# Nanobody design against a BRCT domain-containing protein from Pseudomonadota

Target sequence: MTKSYLLVFSDKTGTKDEVKLALNKMTKVKTWRTDMPNCFYVISDNSAQELYEEFTSIRGTSGRFLFAETASNRQGLLPSDTWYLLKNKKLKSKET

Starting nanobody (residues numbered sequentially along each chain): QVQLQESGGGLVQAGGSLRLSCAASGSISGITFRGWYRQAPGKQRELLASITSLSIINYADSVKDRFTISRDNAKNTVYLQINSLKPEDTAVYYCNSAKTGGSGDPTTYWGQGTQVTVSS

Predicted starting complex, target first:
Amino acid sequence: MTKSYLLVFSDKTGTKDEVKLALNKMTKVKTWRTDMPNCFYVISDNSAQELYEEFTSIRGTSGRFLFAETASNRQGLLPSDTWYLLKNKKLKSKET
Amino acid sequence: QVQLQESGGGLVQAGGSLRLSCAASGSISGITFRGWYRQAPGKQRELLASITSLSIINYADSVKDRFTISRDNAKNTVYLQINSLKPEDTAVYYCNSAKTGGSGDPTTYWGQGTQVTVSS
């Protein structure tokens, strides 16, 4: 079952670019977006525990972070592409 | 409380090998992460290799062809085999573990470090 997650993290966990690289290495991450300094939206078929273990293996233990699954009871002020990702659990297709 | 004890460091010629060990004792249930870092003088501490409770293994790109992490669950020990050593590998090597915090905060543990010195 494909799920959407928030990943929030402390500065000690890494820079935004370092976290992007980590997510791109993760076999358990299908895709992601980011719209804020210390937050990613992460799509995965895996549990929060499995995401935690793979992410920790890459970033280590010097900072704090949380993977929290989102459900339909969520609301905010976000770009339309981020809402598309959260609702559909995939990136919006681009025509070329 | 978890206690971590590193061993196996020392002086070695370039091209040589060492096996580092990290024995864990105390209240070790709930450990989800075991890893090895190193820190050379004037440099930041660097994560080299890790193994998790789900058997996920990761290596830093700088070492992944030369270093191998393994564990012996019966001895609560992780190992780092470090081969084809170069003078640039000279550093203090640290063992690290983390538990899932249960109530939110992770608890992390560090060993005292073991010196690896590679002579040319």
């Amino acid at each position: 079952m494909t799920k959407s997650y928030l990943l929030v993290f402390s500065d000690k966990t890494g820079t935004k670019d370092e976290v992007k690289l980590a997510l791109n290495k993760m076999t358990k991450v299908k895709t992601w977006r980011t719209d804020m300094p210390n937050c990613f939206y992460v799509i995965s078929d895996n549990s929060a525990q499995e995401l935690y273990e793979e992410f920790t293996s890459i970033r280590g233990t010097s900072g704090r972070f949380l993977f929290a699954e989102t459900a339909s009871n969520r609301q905010g002020l976000l770009p339309s592409d981020t809402w598309y990702l959260l609702k559909n659990k995939k990136l919006k297709s681009k025509e070329t | 409380q978890v206690q971590l004890q590193e061993s196996g460091g020392g002086l070695v010629q370039a091209g040589g090998s060492l096996r580092l060990s990290c024995a864990a004792s105390g209240s070790i249930s709930g450990i989800t992460f075991r890893g090895w870092y190193r820190q050379a003088p004037g440099k930041q501490r660097e994560l080299l290799a890790s193994i998790t409770s789900l058997s996920i293994i990761n290596y830093a790109d700088s070492v992944k062809d030369r270093f191998t992490i393994s564990r012996d669950n019966a001895k609560n020990t992780v190992y780092l085999q470090i081969n084809s050593l170069k003078p640039e590998d000279t550093a203090v090597y640290y063992c690290n573990s983390a538990k899932t915090g249960g109530s939110g905060d992770p608890t992390t543990y560090w060993g005292q470090g073991t010196q690896v010195t590679v002579s040319s």

All complexes described here were modelled, so structures and binding outcomes alike are predictions, not measurements.

## Step 1: T32S and S53G

The binder's Thr32 (CDR1) hydrogen-bonded to and lay against target Tyr52, while its Ser53 (CDR2) bonded to target Glu53 through both backbone and side chain. Should T32S and S53G be made, the models indicated, recognition would continue about unaltered. Ser32 kept both Tyr52 contacts and reached Glu53, while Gly53 kept only the backbone bond. A new hydrogen bond from binder Thr100 to target Gln49 may have offset the loss. The starting design was retained.

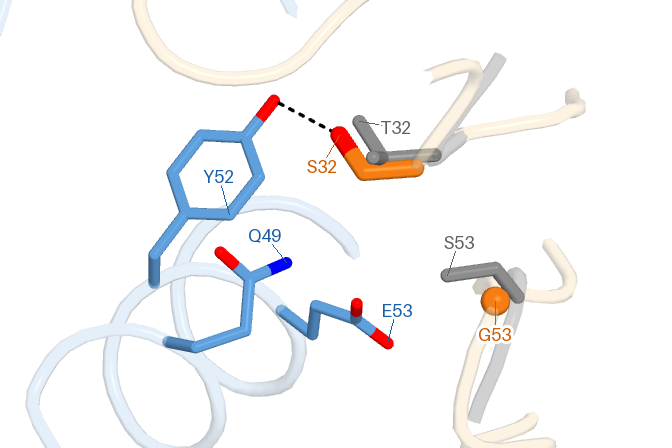
T32S and S53G with target Gln49, Tyr52 and Glu53, showing old side chains in gray, new ones in orange and target residues in blue. Dashes in these pictures mark polar contacts in a single prediction; the text goes by what most predictions agree on, which may be fewer bonds.

## Step 2: A98L and T108V

In CDR3, Ala98 rested on target Thr61, which Thr108 only grazed. A98L with T108V was predicted to give a better binder and became the best design so far. Both new side chains packed against Thr61. The added nonpolar contact probably outweighed the loss of binder Thr32's packing on target Tyr52 and binder Tyr37's hydrogen bond to the Thr61 backbone. The backbone of binder Tyr59 also gained a bond to target Lys25.

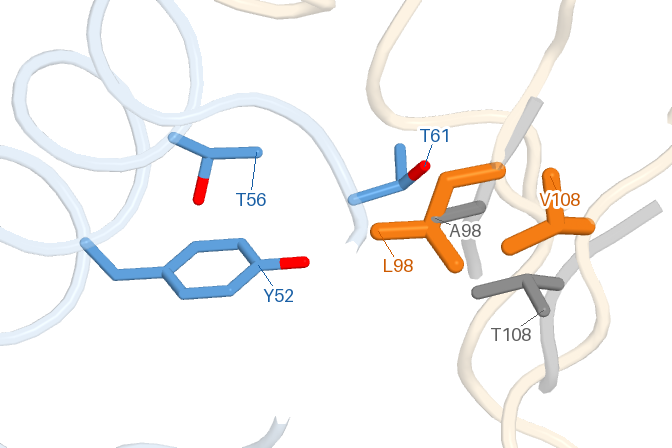
A98L and T108V with target Tyr52, Thr56 and Thr61.

## Step 3: S55G, G101Y and V108H

Binder Ser55 (CDR2) and Gly101 (CDR3) had no lasting target contacts, while Val108 lay against target Thr61. In summary, S55G, G101Y and V108H were a major predicted setback and were dropped. No reliable complex emerged. A polar histidine may have suited Thr61 less well than valine, or tyrosine may have restricted CDR3.

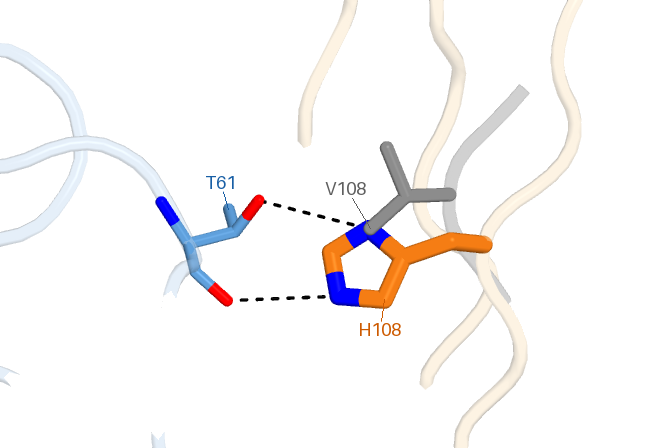
V108H beside target Thr61.

## Step 4: N96Y

Asn96, in CDR3, hydrogen-bonded to target Thr61. With N96Y, predicted binding worsened sharply, and asparagine stayed. The variant could not be placed with confidence, plausibly because a large ring could not reproduce the short amide's bond in the space available.

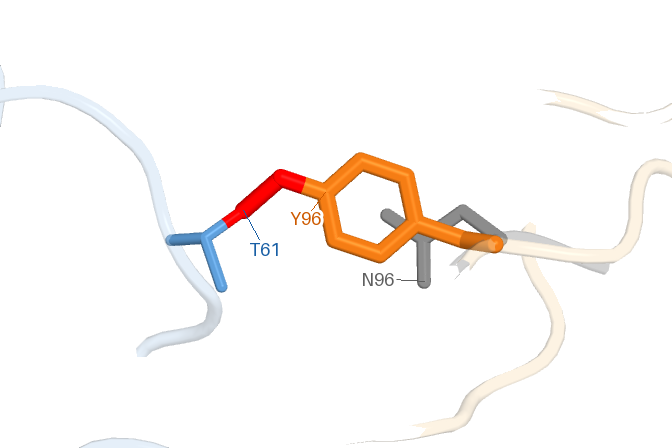
N96Y beside target Thr61.

## Step 5: I28T, S55G and T100N

Binder Ile28 (CDR1) and Ser55 made no stable contact, and Thr100 (CDR3) only brushed target Tyr52. The computed verdict on I28T, S55G and T100N was an improved binder, now the best design so far. Asn100 hydrogen-bonded to Tyr52, and binder Thr32 regained its packing there. Thr28 and Gly55 still made no steady contact, so the amide's longer reach was the likeliest explanation, though it was not tested alone. The result also suggested that S55G had not caused the loss in step 3.

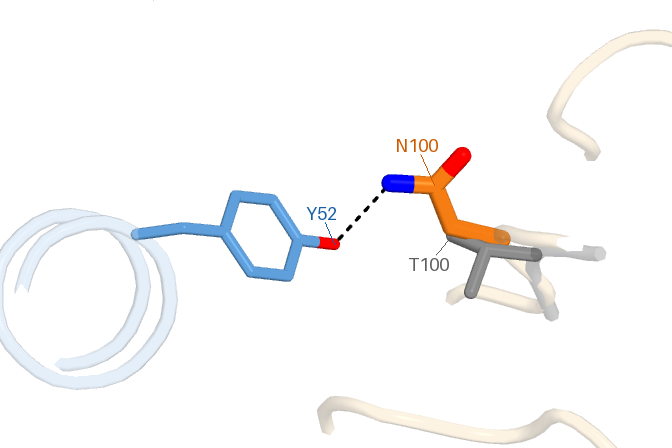
T100N beside target Tyr52.

## Step 6: N58D and N96Q

Binder Asn58 (CDR2) hydrogen-bonded to target Lys25 and the Ser57 backbone, and packed against target Ser57 and Ile58. Binder Asn96 bonded to target Thr61. Should N58D and N96Q be made, predicted recognition would deteriorate severely, so neither was kept. The binding mode became uncertain. Aspartate cannot donate a hydrogen bond to a backbone carbonyl, and glutamine's extra carbon may have misplaced the amide.

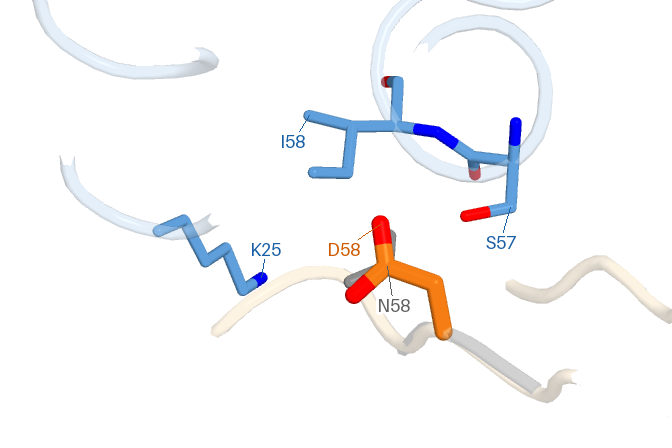
N58D laid onto the earlier design's pose, with target Lys25, Ser57 and Ile58.

## Step 7: F33H

Phe33, in CDR1, lay across target Thr56, Ser57, Gly60 and Thr61, where a helix gives way to a loop. F33H was probably a much worse binder, according to the models, and was discarded. It had no dependable pose, which suggested that this patch needed a broad nonpolar face that the smaller, polar ring could not supply.

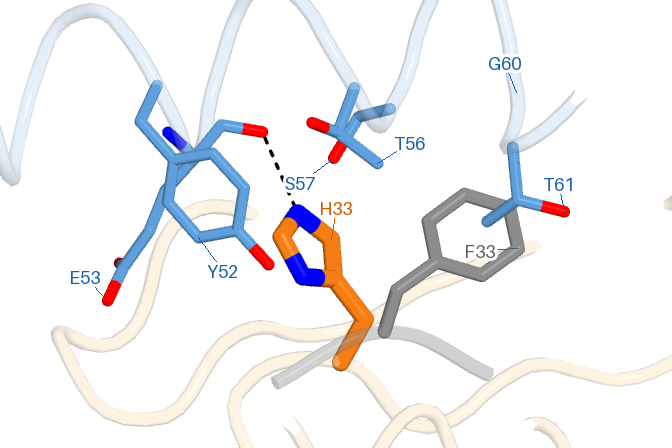
F33H with target Tyr52, Glu53, Thr56, Ser57, Gly60 and Thr61.

## Step 8: T52R and N58Y

Binder Thr52 (CDR2) hydrogen-bonded to target Glu53 and touched both it and Ser57. Binder Asn58 bridged target Lys25, Ser57 and Ile58. T52R with N58Y amounted to a large predicted setback and was not adopted. No convincing complex formed. Although arginine complements an acidic surface in charge, both replacements may have been too bulky for these close hydrogen bonds.

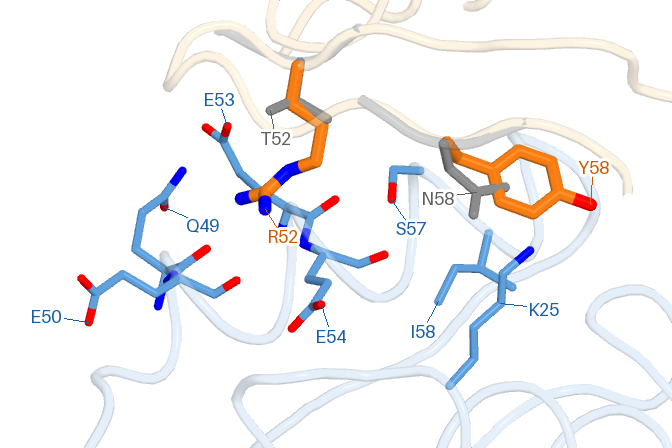
T52R and N58Y laid onto the earlier design's pose, with target residues including Lys25, Glu53, Ser57 and Ile58.

## Step 9: S50L, I56Q and Y59W

In CDR2, Ser50 touched target Ser57 and bonded to its backbone, Ile56 rested on target Glu53 and Glu54, and Tyr59's backbone bonded to target Lys25. With S50L, I56Q and Y59W, predicted binding fell steeply, and the set was dropped. The pose was unresolved. Losing the Ser50 hydroxyl or the nonpolar surface of Ile56 could have been responsible.

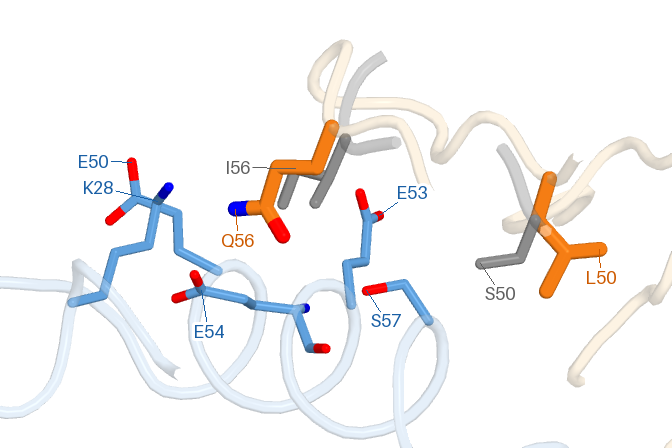
I56Q and S50L with target Lys28, Glu50, Glu53, Glu54 and Ser57.

## Step 10: S53Y, L54E and N58H

Binder Ser53 and Leu54 both hydrogen-bonded to target Glu53, and Leu54 packed on target Glu50 and Glu53. Binder Asn58 held target Lys25, Ser57 and Ile58. The modelled verdict on S53Y, L54E and N58H was a badly impaired binder, which was set aside. No trustworthy pose emerged. Placing a glutamate beside two others probably caused repulsion, although the two new rings also removed polar groups that had been bonding to the target.

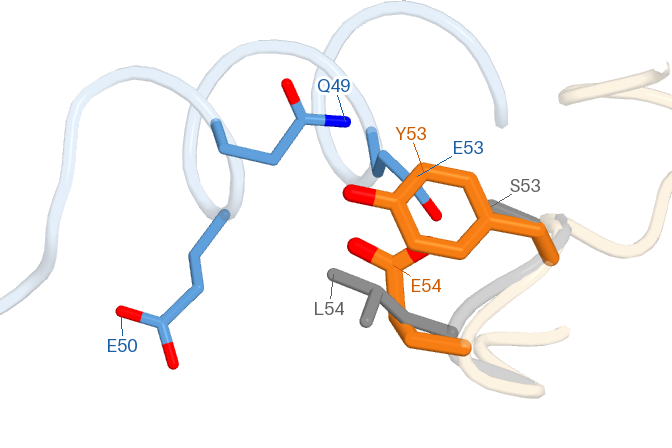
L54E and S53Y laid onto the earlier design's pose, with target Gln49, Glu50 and Glu53.

## Step 11: T52N, I56F and N96S

Binder Thr52 bonded to target Glu53, Ile56 lay on target Glu53 and Glu54, and Asn96 bonded to target Thr61. Should T52N, I56F and N96S be made together, recognition would be expected to deteriorate greatly, so the set was rejected. The complex could not be modelled confidently. Changing the reach of two hydrogen-bonding side chains at once may have loosened both attachments.

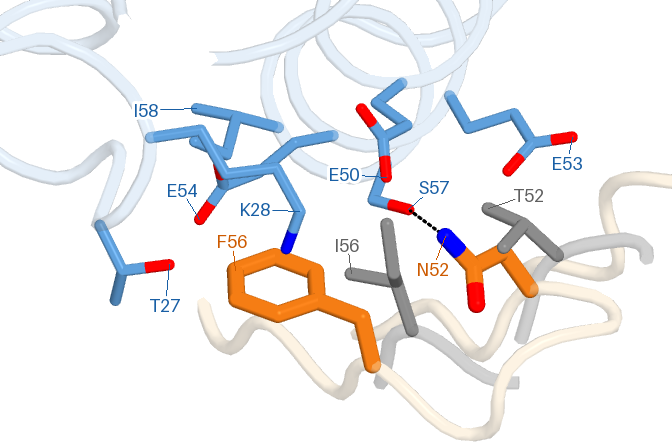
I56F and T52N with target residues including Lys28, Glu50, Glu53, Glu54 and Ser57.

## Step 12: I56F

Here only binder Ile56, which rested on target Glu53 and Glu54, was changed. I56F was predicted to be a better binder and became the best design so far. The ring kept both contacts and reached target Lys28 and Glu50, while binder Leu54 gained contact with target Gln49. Phenylalanine probably covered more of the carbon stems of these charged residues. This pointed to T52N, N96S or both as the problem in step 11.

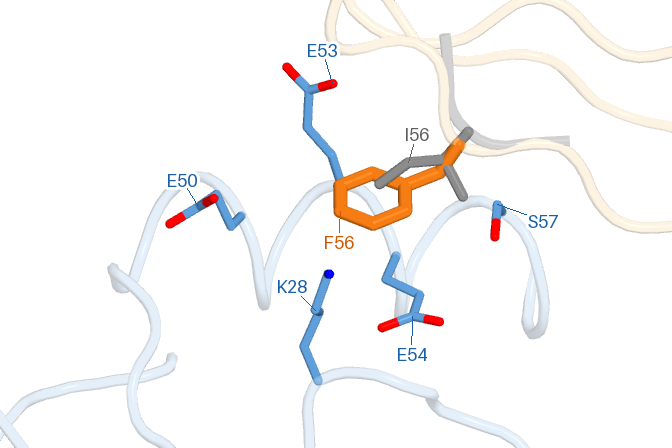
I56F with target Lys28, Glu50, Glu53, Glu54 and Ser57.

## Step 13: L54F and N58Q

Binder Leu54 packed against target Gln49, Glu50 and Glu53, while Asn58 bonded to target Lys25 and Ser57. In sum, L54F and N58Q were a severe computed setback and were not kept. Their pose was uncertain. Each kept the original chemistry in a larger form, so poor fit was a plausible cause.

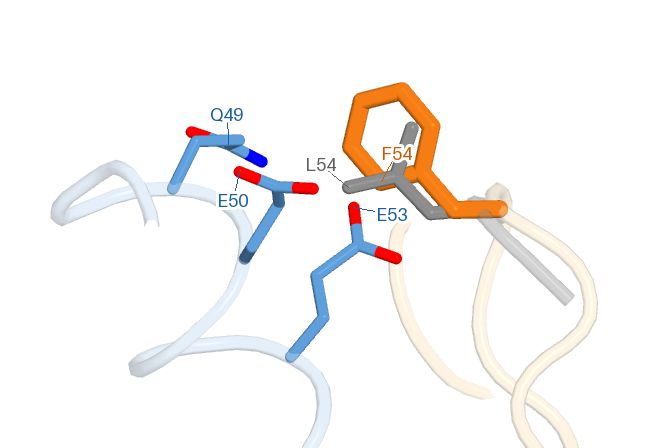
L54F laid onto the earlier design's pose, with target Gln49, Glu50 and Glu53.

## Step 14: L54A and Y59L

Binder Leu54 covered target Gln49, Glu50 and Glu53, and binder Tyr59's backbone bonded to target Lys25. With L54A and Y59L, predicted binding worsened greatly, and both were discarded. Ala54 touched only Glu53, without the backbone bond, and Leu59 hardly met Lys25. The binder also lost Ser53's backbone bond to Glu53, Phe56's contact with Glu50 and Thr32's packing on target Tyr52. A new salt bridge from binder Asp61 to Lys25 evidently could not make up for this wider loosening.

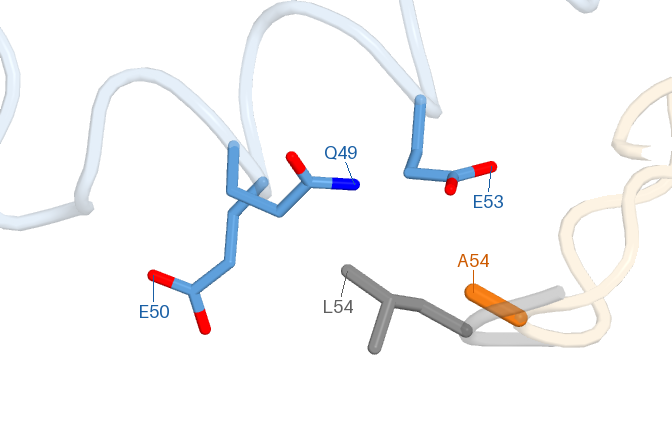
L54A with target Gln49, Glu50 and Glu53.

## Step 15: S50L

Binder Ser50 sat against target Ser57 and hydrogen-bonded to its backbone. The predicted verdict on S50L alone was a strongly impaired binder, so serine stayed. Leucine still touched Ser57 but could not form the bond. Binder Phe33 lost target Ser57 and Gly60, and Phe56 lost target Glu50, suggesting that the extra bulk pushed the surfaces apart. This substitution alone could have accounted for step 9.

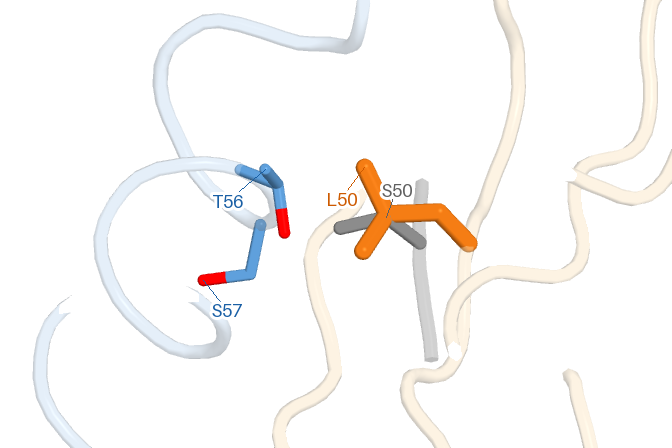
S50L with target Thr56 and Ser57.

## Step 16: T32V, F33L and F56L

Binder Thr32 bonded to target Tyr52, Phe33 covered target Thr56, Ser57, Gly60 and Thr61, and Phe56 spanned target Lys28 and three glutamates. Should T32V, F33L and F56L be made, modelled recognition would deteriorate sharply, so none was adopted. No clear binding mode remained. The set removed a hydroxyl and two broad rings, any of which may have mattered.

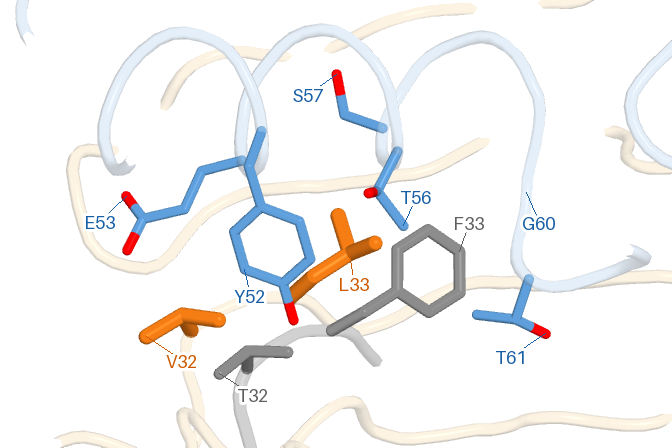
F33L and T32V with target Tyr52, Glu53, Thr56, Ser57, Gly60 and Thr61.

## Step 17: F33L, S50N and L98I

Binder Phe33 lay over the end of the target helix, Ser50 bonded to the backbone of target Ser57, and Leu98 touched target Thr61. F33L, S50N and L98I were predicted to give a much worse binder and were dropped. The pose was again unreliable. Losing the ring and enlarging position 50 both echoed earlier losses, leaving the effect of L98I unknown.

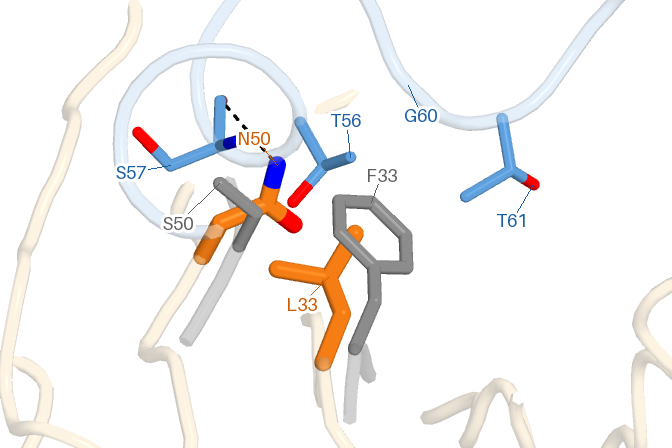
F33L and S50N with target Thr56, Ser57, Gly60 and Thr61.

## The best design and what the predictions favored

The best design came from step 12 and carried I28T, S55G, I56F, A98L, T100N and T108V. Its interface was modelled with confidence, and its predicted binding was far better than the starting nanobody's.

Final sequence: QVQLQESGGGLVQAGGSLRLSCAASGSTSGITFRGWYRQAPGKQRELLASITSLGFINYADSVKDRFTISRDNAKNTVYLQINSLKPEDTAVYYCNSLKNGGSGDPTVYWGQGTQVTVSS

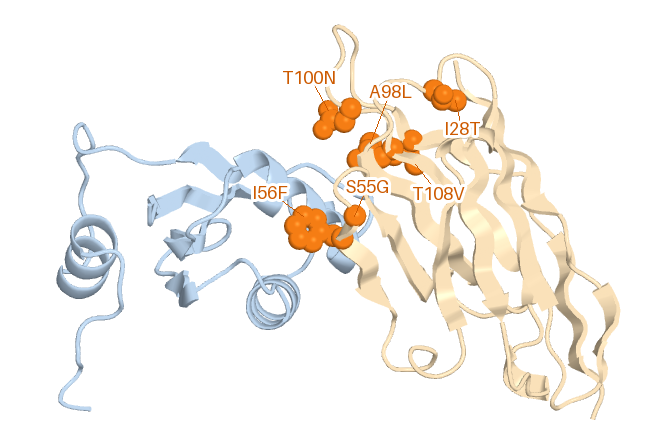
The whole final complex, with the target in pale blue, the binder in pale orange and side chains differing from the start as orange spheres.

The predictions favored nonpolar cover over the target's helix and adjoining loop. Binder Phe33 suited the patch of target Thr56, Ser57, Gly60 and Thr61, and binder Leu54 and Phe56 suited the stems of target Gln49, Glu50, Glu53, Glu54 and Lys28. Binder Leu98 and Val108, tested as a pair, enclosed target Thr61.

Between these patches, the models favored compact, uncharged hydrogen-bonding side chains. Binder Ser50 and Asn58 met the backbone of target Ser57, with Asn58 also reaching Lys25. Binder Thr52 and Ser53 met target Glu53, Asn96 met target Thr61, and Thr32 and Asn100 met target Tyr52. Positions 32 and 53 tolerated smaller residues.

Single substitutions argued most clearly against bulk at binder positions 50 and 96 and a polar ring at 33. Every variant that replaced binder Thr52, Leu54 or Asn58 also fared far worse in the predictions, though always alongside other changes. The models thus favored keeping the close hydrogen bonds intact and adding contact around them, as the aromatic ring at position 56 did.